# Editing a minibinder against a ubiquitin-like domain from Blautia

The target is a ubiquitin-like domain-containing protein from the bacterium Blautia, and the binder is a 94-residue helical minibinder. Each structure and each outcome below is a prediction model's view of the interface, not a lab result. Nobody knows yet whether any of these designs really binds.

Target sequence: MMGKILITLKVPSVEQKFDVLVPDFLPVKDVIPLMAEAVSELTRMMYVSSGAEVLCRDDPSEIFNGEYTLRDYGVADGEYLFLI

Starting binder sequence: MSEEEKINFLKKVLQQKFEKEMKKIKKAVKKLGTKKAKKKLADELIEELQKNYPKEFDKILNEFLVMMKGKVTKEEGKKLIEKALDLIKEDIVN

Here is the predicted structure of the unmutated complex.
């Protein structure tokens, strides 16, 4: 799938992680709602989006600026990210 | 992560989660003419932010504790958040 990467999304608020396919060409601010929706569905609505989520790299810890894309940050397939 | 790295991480998280509120606080503080008055108002407005969003601050703390995999106690996490808020106040005043 061109323009999508498979990442492992760690979600501390529900203490779970999910393998999600996400677009790497969209600004992070536009990807976060897609991730939150997916997590809500996967947790059968245990996860409730706050609208203020932050996305960051696990190691090394790096908070993503919402105006840039995951491609801009060089996020690779199989990388671990936190939705917090 | 070193203590400094943890504080800077929490600073960035707080700035992003409360972006609108931080902009309003900075705007109000900039209207004052002295550094002493700016510091006093920044302290007051950040204290009010914490009082108005207690669940959000608790969530930030708990998520951070999970991210640290038990290497940071709840009490340590609270102190790190306070230090991050101190850095935010410095940015607002300066």
């Amino acid at each position: 799938m061109m323009g999508k990467i498979l990442i492992t999304l760690k979600v501390p608020s529900v203490e779970q992680k999910f393998d999600v396919l996400v677009p790497d060409f969209l600004p992070v601010k536009d990807v976060i709602p897609l991730m939150a929706e997916a997590v809500s569905e996967l947790t059968r609505m245990m996860y409730v989006s706050s609208g203020a989520e932050v996305l960051c790299r696990d190691d090394p810890s790096e908070i993503f600026n919402g105006e840039y894309t995951l491609r801009d940050y060089g996020v690779a397939d199989g990388e671990y990210l936190f939705l917090i | 992560m070193s203590e400094e790295e943890k504080i800077n991480f929490l600073k960035k998280v707080l700035q992003q989660k409360f972006e609108k509120e931080m902009k309003k606080i900075k705007k109000a503080v900039k209207k004052l003419g002295t550094k002493k008055a700016k510091k006093k108002l920044a302290d007051e407005l950040i204290e009010e932010l914490q009082k108005n969003y207690p669940k959000e601050f608790d969530k930030i703390l708990n998520e951070f504790l999970v991210m640290m995999k038990g290497k940071v106690t709840k009490e340590e996490g609270k102190k790190l958040i306070e230090k991050a808020l101190d850095l935010i106040k410095e940015d607002i005043v300066n």

The starting design lays helices 1 and 3 across a patch of target strands and loops. From helix 1, Phe9 reaches the target's Cys56, Ile63 and Ile84, Lys12 rests on Ile63, and Gln16 touches Val54. Lys17 also touches Val54, and its side chain hydrogen-bonds to the backbone of Ala52 and Ile84. From helix 3, Glu63 meets Pro12, Ser13 and Ile84, Val66 meets Pro12, and Met67 covers Phe82 and Ile84. Just past that helix, binder Lys69 sits near target Lys10, two like charges close together.

Each round changes the best design so far, and a change is kept only if the prediction improves.

## E63F and V66I

Both positions are on helix 3. Glu63 touches the target's Pro12, Ser13 and Ile84, and Val66 touches Pro12. What would you expect if E63F and V66I were applied together?

Expect weaker binding, so the starting design stays. Phe63 keeps Pro12 and Ile84 and adds Phe82, but loses Ser13. Ile66 moves from Pro12 to Phe82. Trading a charged side chain for a greasy ring may suit the Ser13 loop poorly, though the pair can't be separated here.

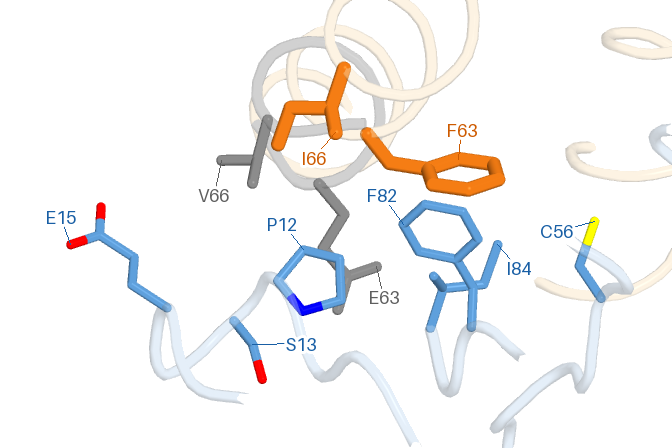
E63F and V66I near target residues Pro12, Ser13, Glu15, Cys56, Phe82 and Ile84, with old side chains gray, new ones orange and the target blue. The close-ups each come from a single predicted structure, whose polar contacts are dashed; the text counts only contacts that most of the models share.

## K17M and M67L

Lys17 on helix 1 makes the backbone hydrogen bonds to Ala52 and Ile84, while Met67 on helix 3 covers Phe82 and Ile84. Does swapping in K17M and M67L make the binder hold the target better?

No, the prediction is far worse, and neither substitution is kept. The model no longer settles on a reliable arrangement, so there are no new contacts to read. Methionine can't replace lysine's side-chain hydrogen bonds, which is a likely part of the problem, but M67L may contribute too.

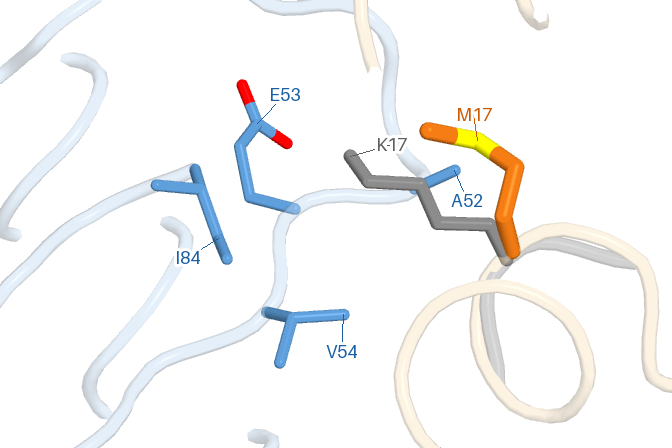
K17M laid onto the earlier design's pose, near target residues Ala52, Glu53, Val54 and Ile84.

## K12Q

Lys12, on helix 1, lies against the target's Ile63. Quick sanity check on K12Q: gain, loss or wash?

A predicted gain, and K12Q joins the best design so far. Gln12 still touches Ile63 and now hydrogen-bonds to its backbone through the side chain. Nearby, binder Met1 and Phe9 pick up Pro60 and Val13 picks up Ile63, while Lys17 lets go of Val54. The extra hydrogen bond may help, alongside these small shifts.

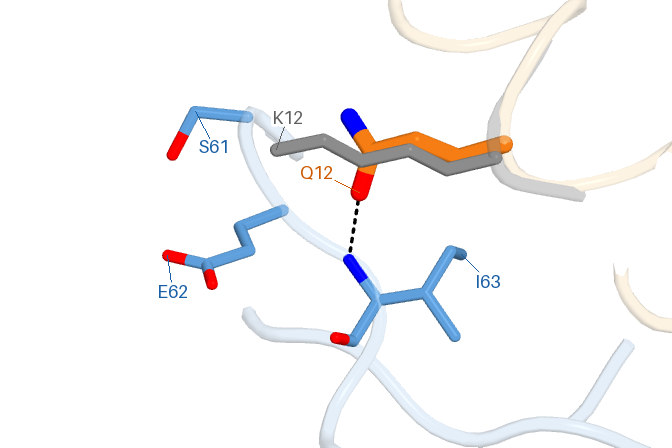
K12Q near target residues Ser61, Glu62 and Ile63.

## Q16W and M67Y

Gln16 touches Val54. Met67 now reaches Pro12 and Pro60 as well as Phe82 and Ile84. What would you expect from Q16W and M67Y, two larger aromatic side chains?

Expect much weaker binding; both are dropped. Oddly, the new contacts look rich. Trp16 touches Ala52 and Val54 and hydrogen-bonds to the backbone of Ala52 and Glu53. Tyr67 touches Cys56, Ser61 and Phe82 and bonds to the backbone of Arg57 and Glu62. But the whole binder shifts, and Gln12 loses its hydrogen bond. The contact list alone doesn't explain so large a drop.

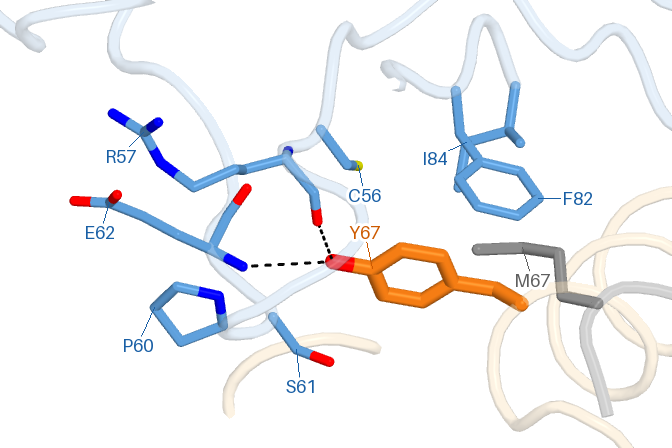
M67Y near target residues Cys56, Arg57, Pro60, Ser61, Glu62, Phe82 and Ile84.

## Q12L, K59Y and E63K

Gln12 touches and hydrogen-bonds to Ile63, Lys59 on helix 3 only grazes Ser13 and Ser50, and Glu63 meets Pro12, Ser13 and Ile84. Do Q12L, K59Y and E63K improve the fit?

No, predicted binding is far worse, and the best design so far stands. The model finds no trustworthy pose, so the new contacts are unknown. E63K reverses a charge and Q12L removes a hydrogen-bonding group; either could hurt, but the round can't say which does.

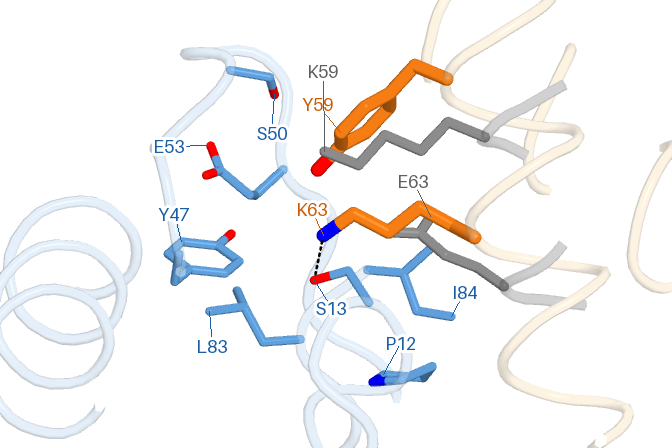
K59Y and E63K near target residues Pro12, Ser13, Tyr47, Ser50, Glu53, Leu83 and Ile84.

## M1F, E63L and M67F

Met1, at the flexible start of the chain, touches Pro60. Glu63 sits on Pro12, Ser13 and Ile84, and Met67 on Pro12, Pro60, Phe82 and Ile84. Gain, loss or wash for M1F, E63L and M67F?

A large predicted loss, and none is carried forward. Again no dependable pose emerges. All three new side chains are greasy, and E63L also removes a charge beside the Ser13 loop, which may matter. Blame can't be divided among them.

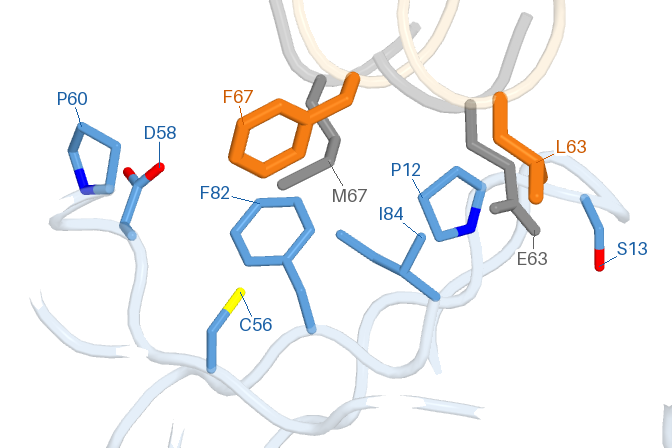
E63L and M67F near target residues Pro12, Ser13, Cys56, Asp58, Pro60, Phe82 and Ile84.

## V66I

In the current best design, Val66 touches Pro12 and Glu15. What would you expect if V66I were made alone?

Expect roughly unchanged binding, so valine stays for now. Ile66 keeps both contacts, while neighboring Glu63 loses Ser13. One extra carbon on an already greasy side chain is a small change, which probably explains the small effect.

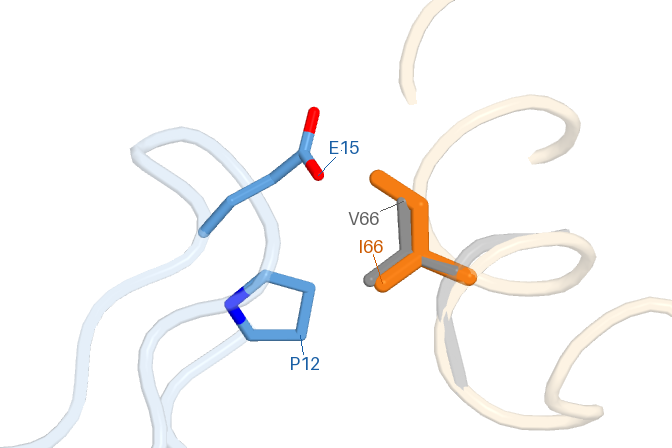
V66I near target residues Pro12 and Glu15.

## K17Q, M67Q and K69R

Lys17 hydrogen-bonds to the backbone of Ile84, Met67 covers Pro12, Pro60, Phe82 and Ile84, and Lys69 sits near the target's Lys10. Does the binder do better with K17Q, M67Q and K69R?

No, it is predicted to bind far worse, and all three are discarded. No reliable pose remains to inspect. K69R keeps the positive charge, so it does nothing to relieve the repulsion with Lys10. M67Q puts a polar group among greasy neighbors, a plausible cost, though not one this round isolates.

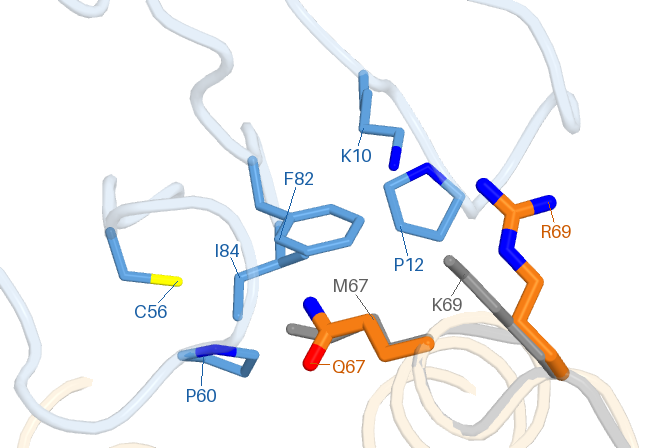
M67Q and K69R laid onto the earlier design's pose, near target residues Lys10, Pro12, Cys56, Pro60, Phe82 and Ile84.

## Q16M, E63D and I88V

Gln16 touches Val54, Glu63 meets Pro12, Ser13 and Ile84, and Ile88 on helix 4 has no steady target contact. Quick check on Q16M, E63D and I88V: gain, loss or wash?

A predicted gain, and all three become part of the best design so far. Met16 now touches Ile63, a greasy match. Asp63 keeps Pro12 and Ser13 and gains a side-chain hydrogen bond to Ser13's backbone, which may help. Lys17 regains Val54, but Phe9 loses Ile84 and Gln12 loses its hydrogen bond. Val88 still touches nothing steadily. The credit is shared.

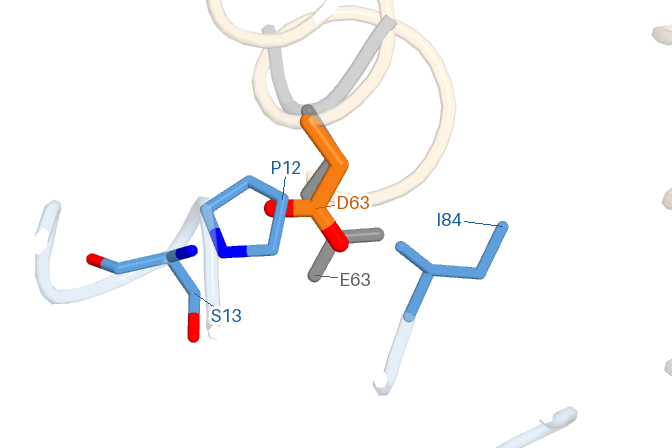
E63D near target residues Pro12, Ser13 and Ile84.

## D63S

Asp63 touches Pro12 and Ser13 and hydrogen-bonds to Ser13's backbone. What would you expect from D63S on its own?

Expect much weaker binding, so aspartate stays. Ser63 touches Pro12 and Ile84 but loses Ser13, hydrogen bond included. Elsewhere, Val66 gains Phe82 and Met67 gains Cys56, while Met1 and Phe9 lose Pro60 and Lys17 loses Val54. With a single substitution, the likeliest reason is the loss of aspartate's charge and its hydrogen bond.

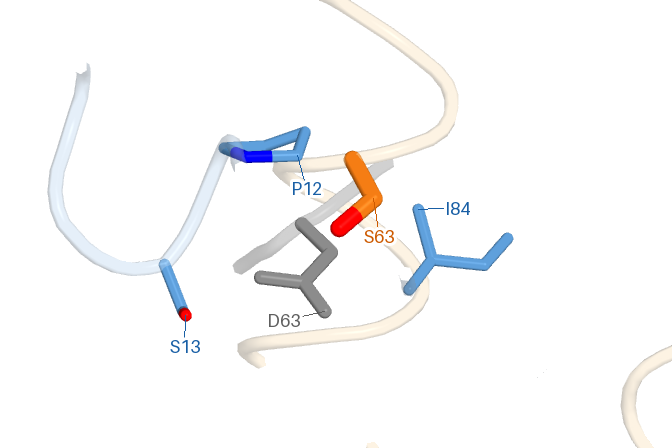
D63S near target residues Pro12, Ser13 and Ile84.

## I60T and V66I

Ile60, on helix 3, has no steady target contact, and Val66 touches Pro12 and Glu15. Does pairing I60T with V66I strengthen the binder's hold?

Yes, predicted binding goes up, and both are kept. Thr60 still touches nothing steadily, and Ile66 holds the same two residues as valine did. The gains are elsewhere: Glu56 hydrogen-bonds to Ser50 and touches Ala52, and Phe9 recovers Ile84. In exchange, Met1 and Phe9 lose Pro60 and Lys17 loses Val54. Why this pair prompts those shifts isn't clear from the contacts.

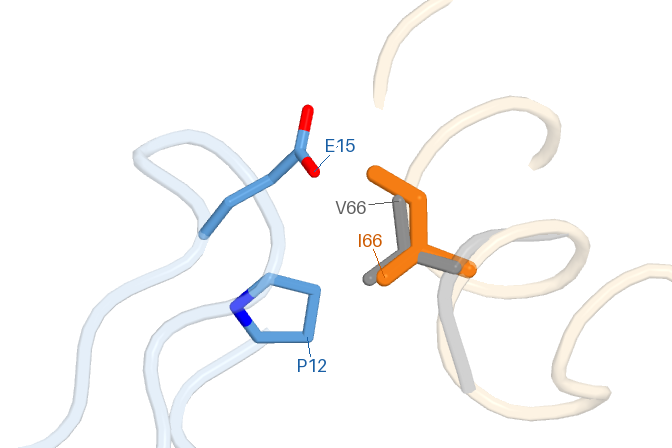
V66I near target residues Pro12 and Glu15.

## Q12K

Gln12 now touches Ile63 without a hydrogen bond. Gain, loss or wash if Q12K restores the original lysine?

A predicted wash, so glutamine stays. Lys12 makes the same contact with Ile63. The hydrogen bond that came with glutamine earlier is already gone, which may be why the two are now interchangeable.

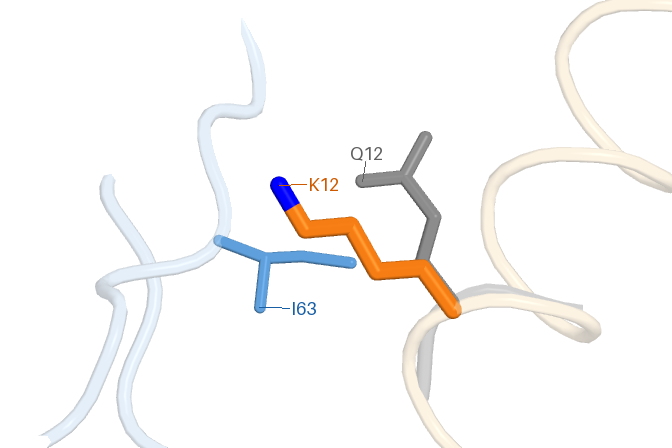
Q12K near target residue Ile63.

## F9L, D63Y and M67W

Phe9 covers Cys56, Ile63 and Ile84. Asp63 touches Pro12, Ser13 and Ile84 and bonds to Ser13's backbone, and Met67 covers Phe82 and Ile84. What would you expect from F9L, D63Y and M67W?

Expect far weaker binding; none is kept. The model can't place the binder with confidence. D63Y gives up the negative charge beside Ser13, a probable cost, but F9L and M67W also alter central contacts and may share the blame.

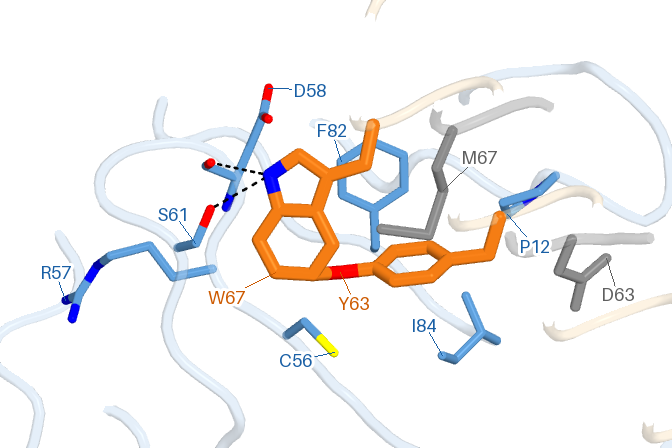
D63Y and M67W near target residues Pro12, Cys56, Arg57, Asp58, Ser61, Phe82 and Ile84.

## M16Q and K17E

Met16 touches Ile63. Lys17 touches Ala52 and hydrogen-bonds to the backbone of Ile84. Do M16Q and K17E make a better binder?

No, the prediction is far worse, and the best design so far is unchanged. No firm pose survives. K17E turns a positive charge negative at a position that holds the target's backbone, so it is a natural suspect, but M16Q changes at the same time.

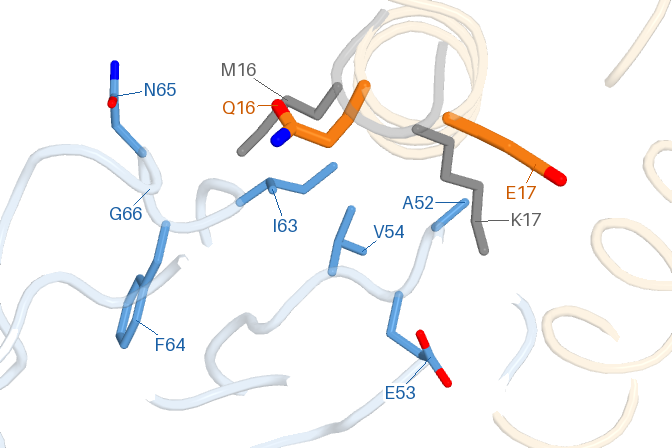
M16Q and K17E near target residues Ala52, Glu53, Val54, Ile63, Phe64, Asn65 and Gly66.

## E56R

Glu56, on helix 3, hydrogen-bonds to Ser50 and touches Ala52. Quick sanity check on E56R alone: gain, loss or wash?

A large predicted loss, so glutamate stays. Arg56 still touches Ala52, but the hydrogen bond to Ser50 disappears and Asp63 loses its packing against Ser13. Reversing the charge is the likely trigger, though these modest contact changes don't fully account for the size of the drop.

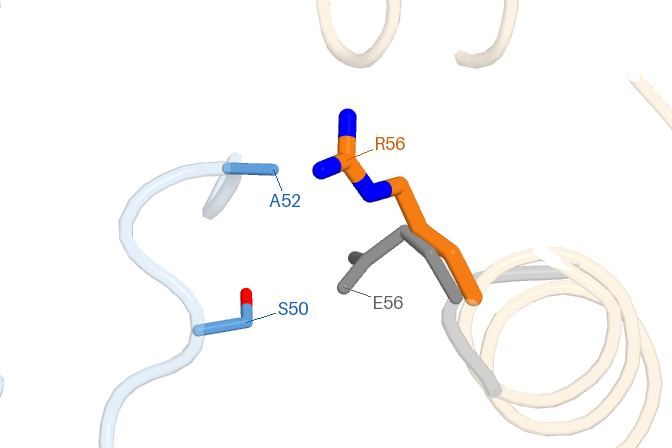
E56R near target residues Ser50 and Ala52.

## F9I, V13Y and K17M

Phe9 covers Cys56, Ile63 and Ile84, Val13 only brushes Val54, Ile63 and Ile84, and Lys17 touches Ala52 and bonds to Ile84's backbone. What would you expect from F9I, V13Y and K17M?

Expect much weaker binding, and nothing changes in the best design so far. The pose is again unreliable. F9I removes an aromatic ring and K17M a hydrogen-bonding charge, both plausible losses that this round can't tell apart.

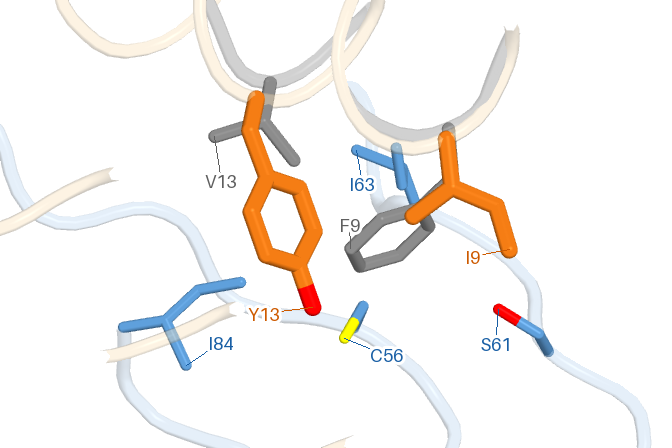
F9I and V13Y laid onto the earlier design's pose, near target residues Cys56, Ser61, Ile63 and Ile84.

## The final design

The overall best design carries K12Q, Q16M, I60T, E63D, V66I and I88V, and is predicted to bind far better than the start.

Final binder sequence: MSEEEKINFLKQVLQMKFEKEMKKIKKAVKKLGTKKAKKKLADELIEELQKNYPKEFDKTLNDFLIMMKGKVTKEEGKKLIEKALDLVKEDIVN

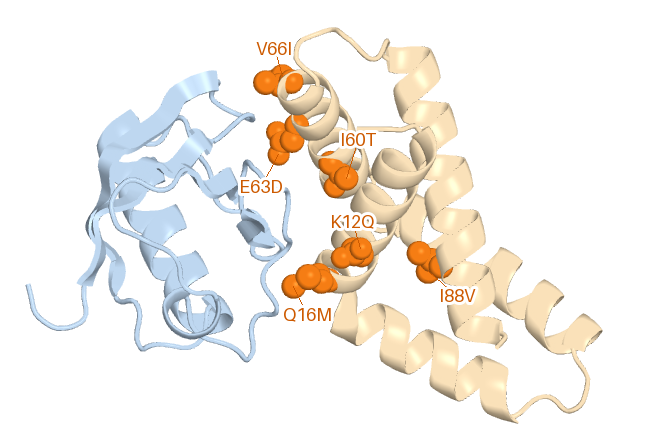
The whole final complex, with the target pale blue, the binder pale orange and the side chains that differ from the start as orange spheres.

## What this target wants from a binder

The predictions favor a greasy center with polar contacts around it. Phe9 and Met67 cover the target's Cys56, Ile63, Phe82 and Ile84. Every replacement tried at either position comes out far worse, but always alongside other changes, so keeping both is prudent rather than proven.

Position 17 favors lysine, which bonds to the target's backbone. Methionine, glutamine and glutamate all appear in failed predictions, again never alone.

Position 63 gives the clearest lesson. It favors a short, negatively charged side chain beside Ser13: aspartate arrives in an improved design, and changing it to serine alone is sharply worse. Glutamate at position 56 is similar, since reversing its charge alone is costly.

Other positions are more forgiving. Position 12 accepts glutamine or lysine, and position 66 accepts valine or isoleucine. Methionine at position 16 looks favorable beside Ile63, but no round tests it alone.

What to avoid, then, is greasy or positively charged side chains near Ser13, a positive charge near Ser50, and any assumption that more contacts mean a better prediction. The tryptophan and tyrosine pair gains several hydrogen bonds and still fares far worse.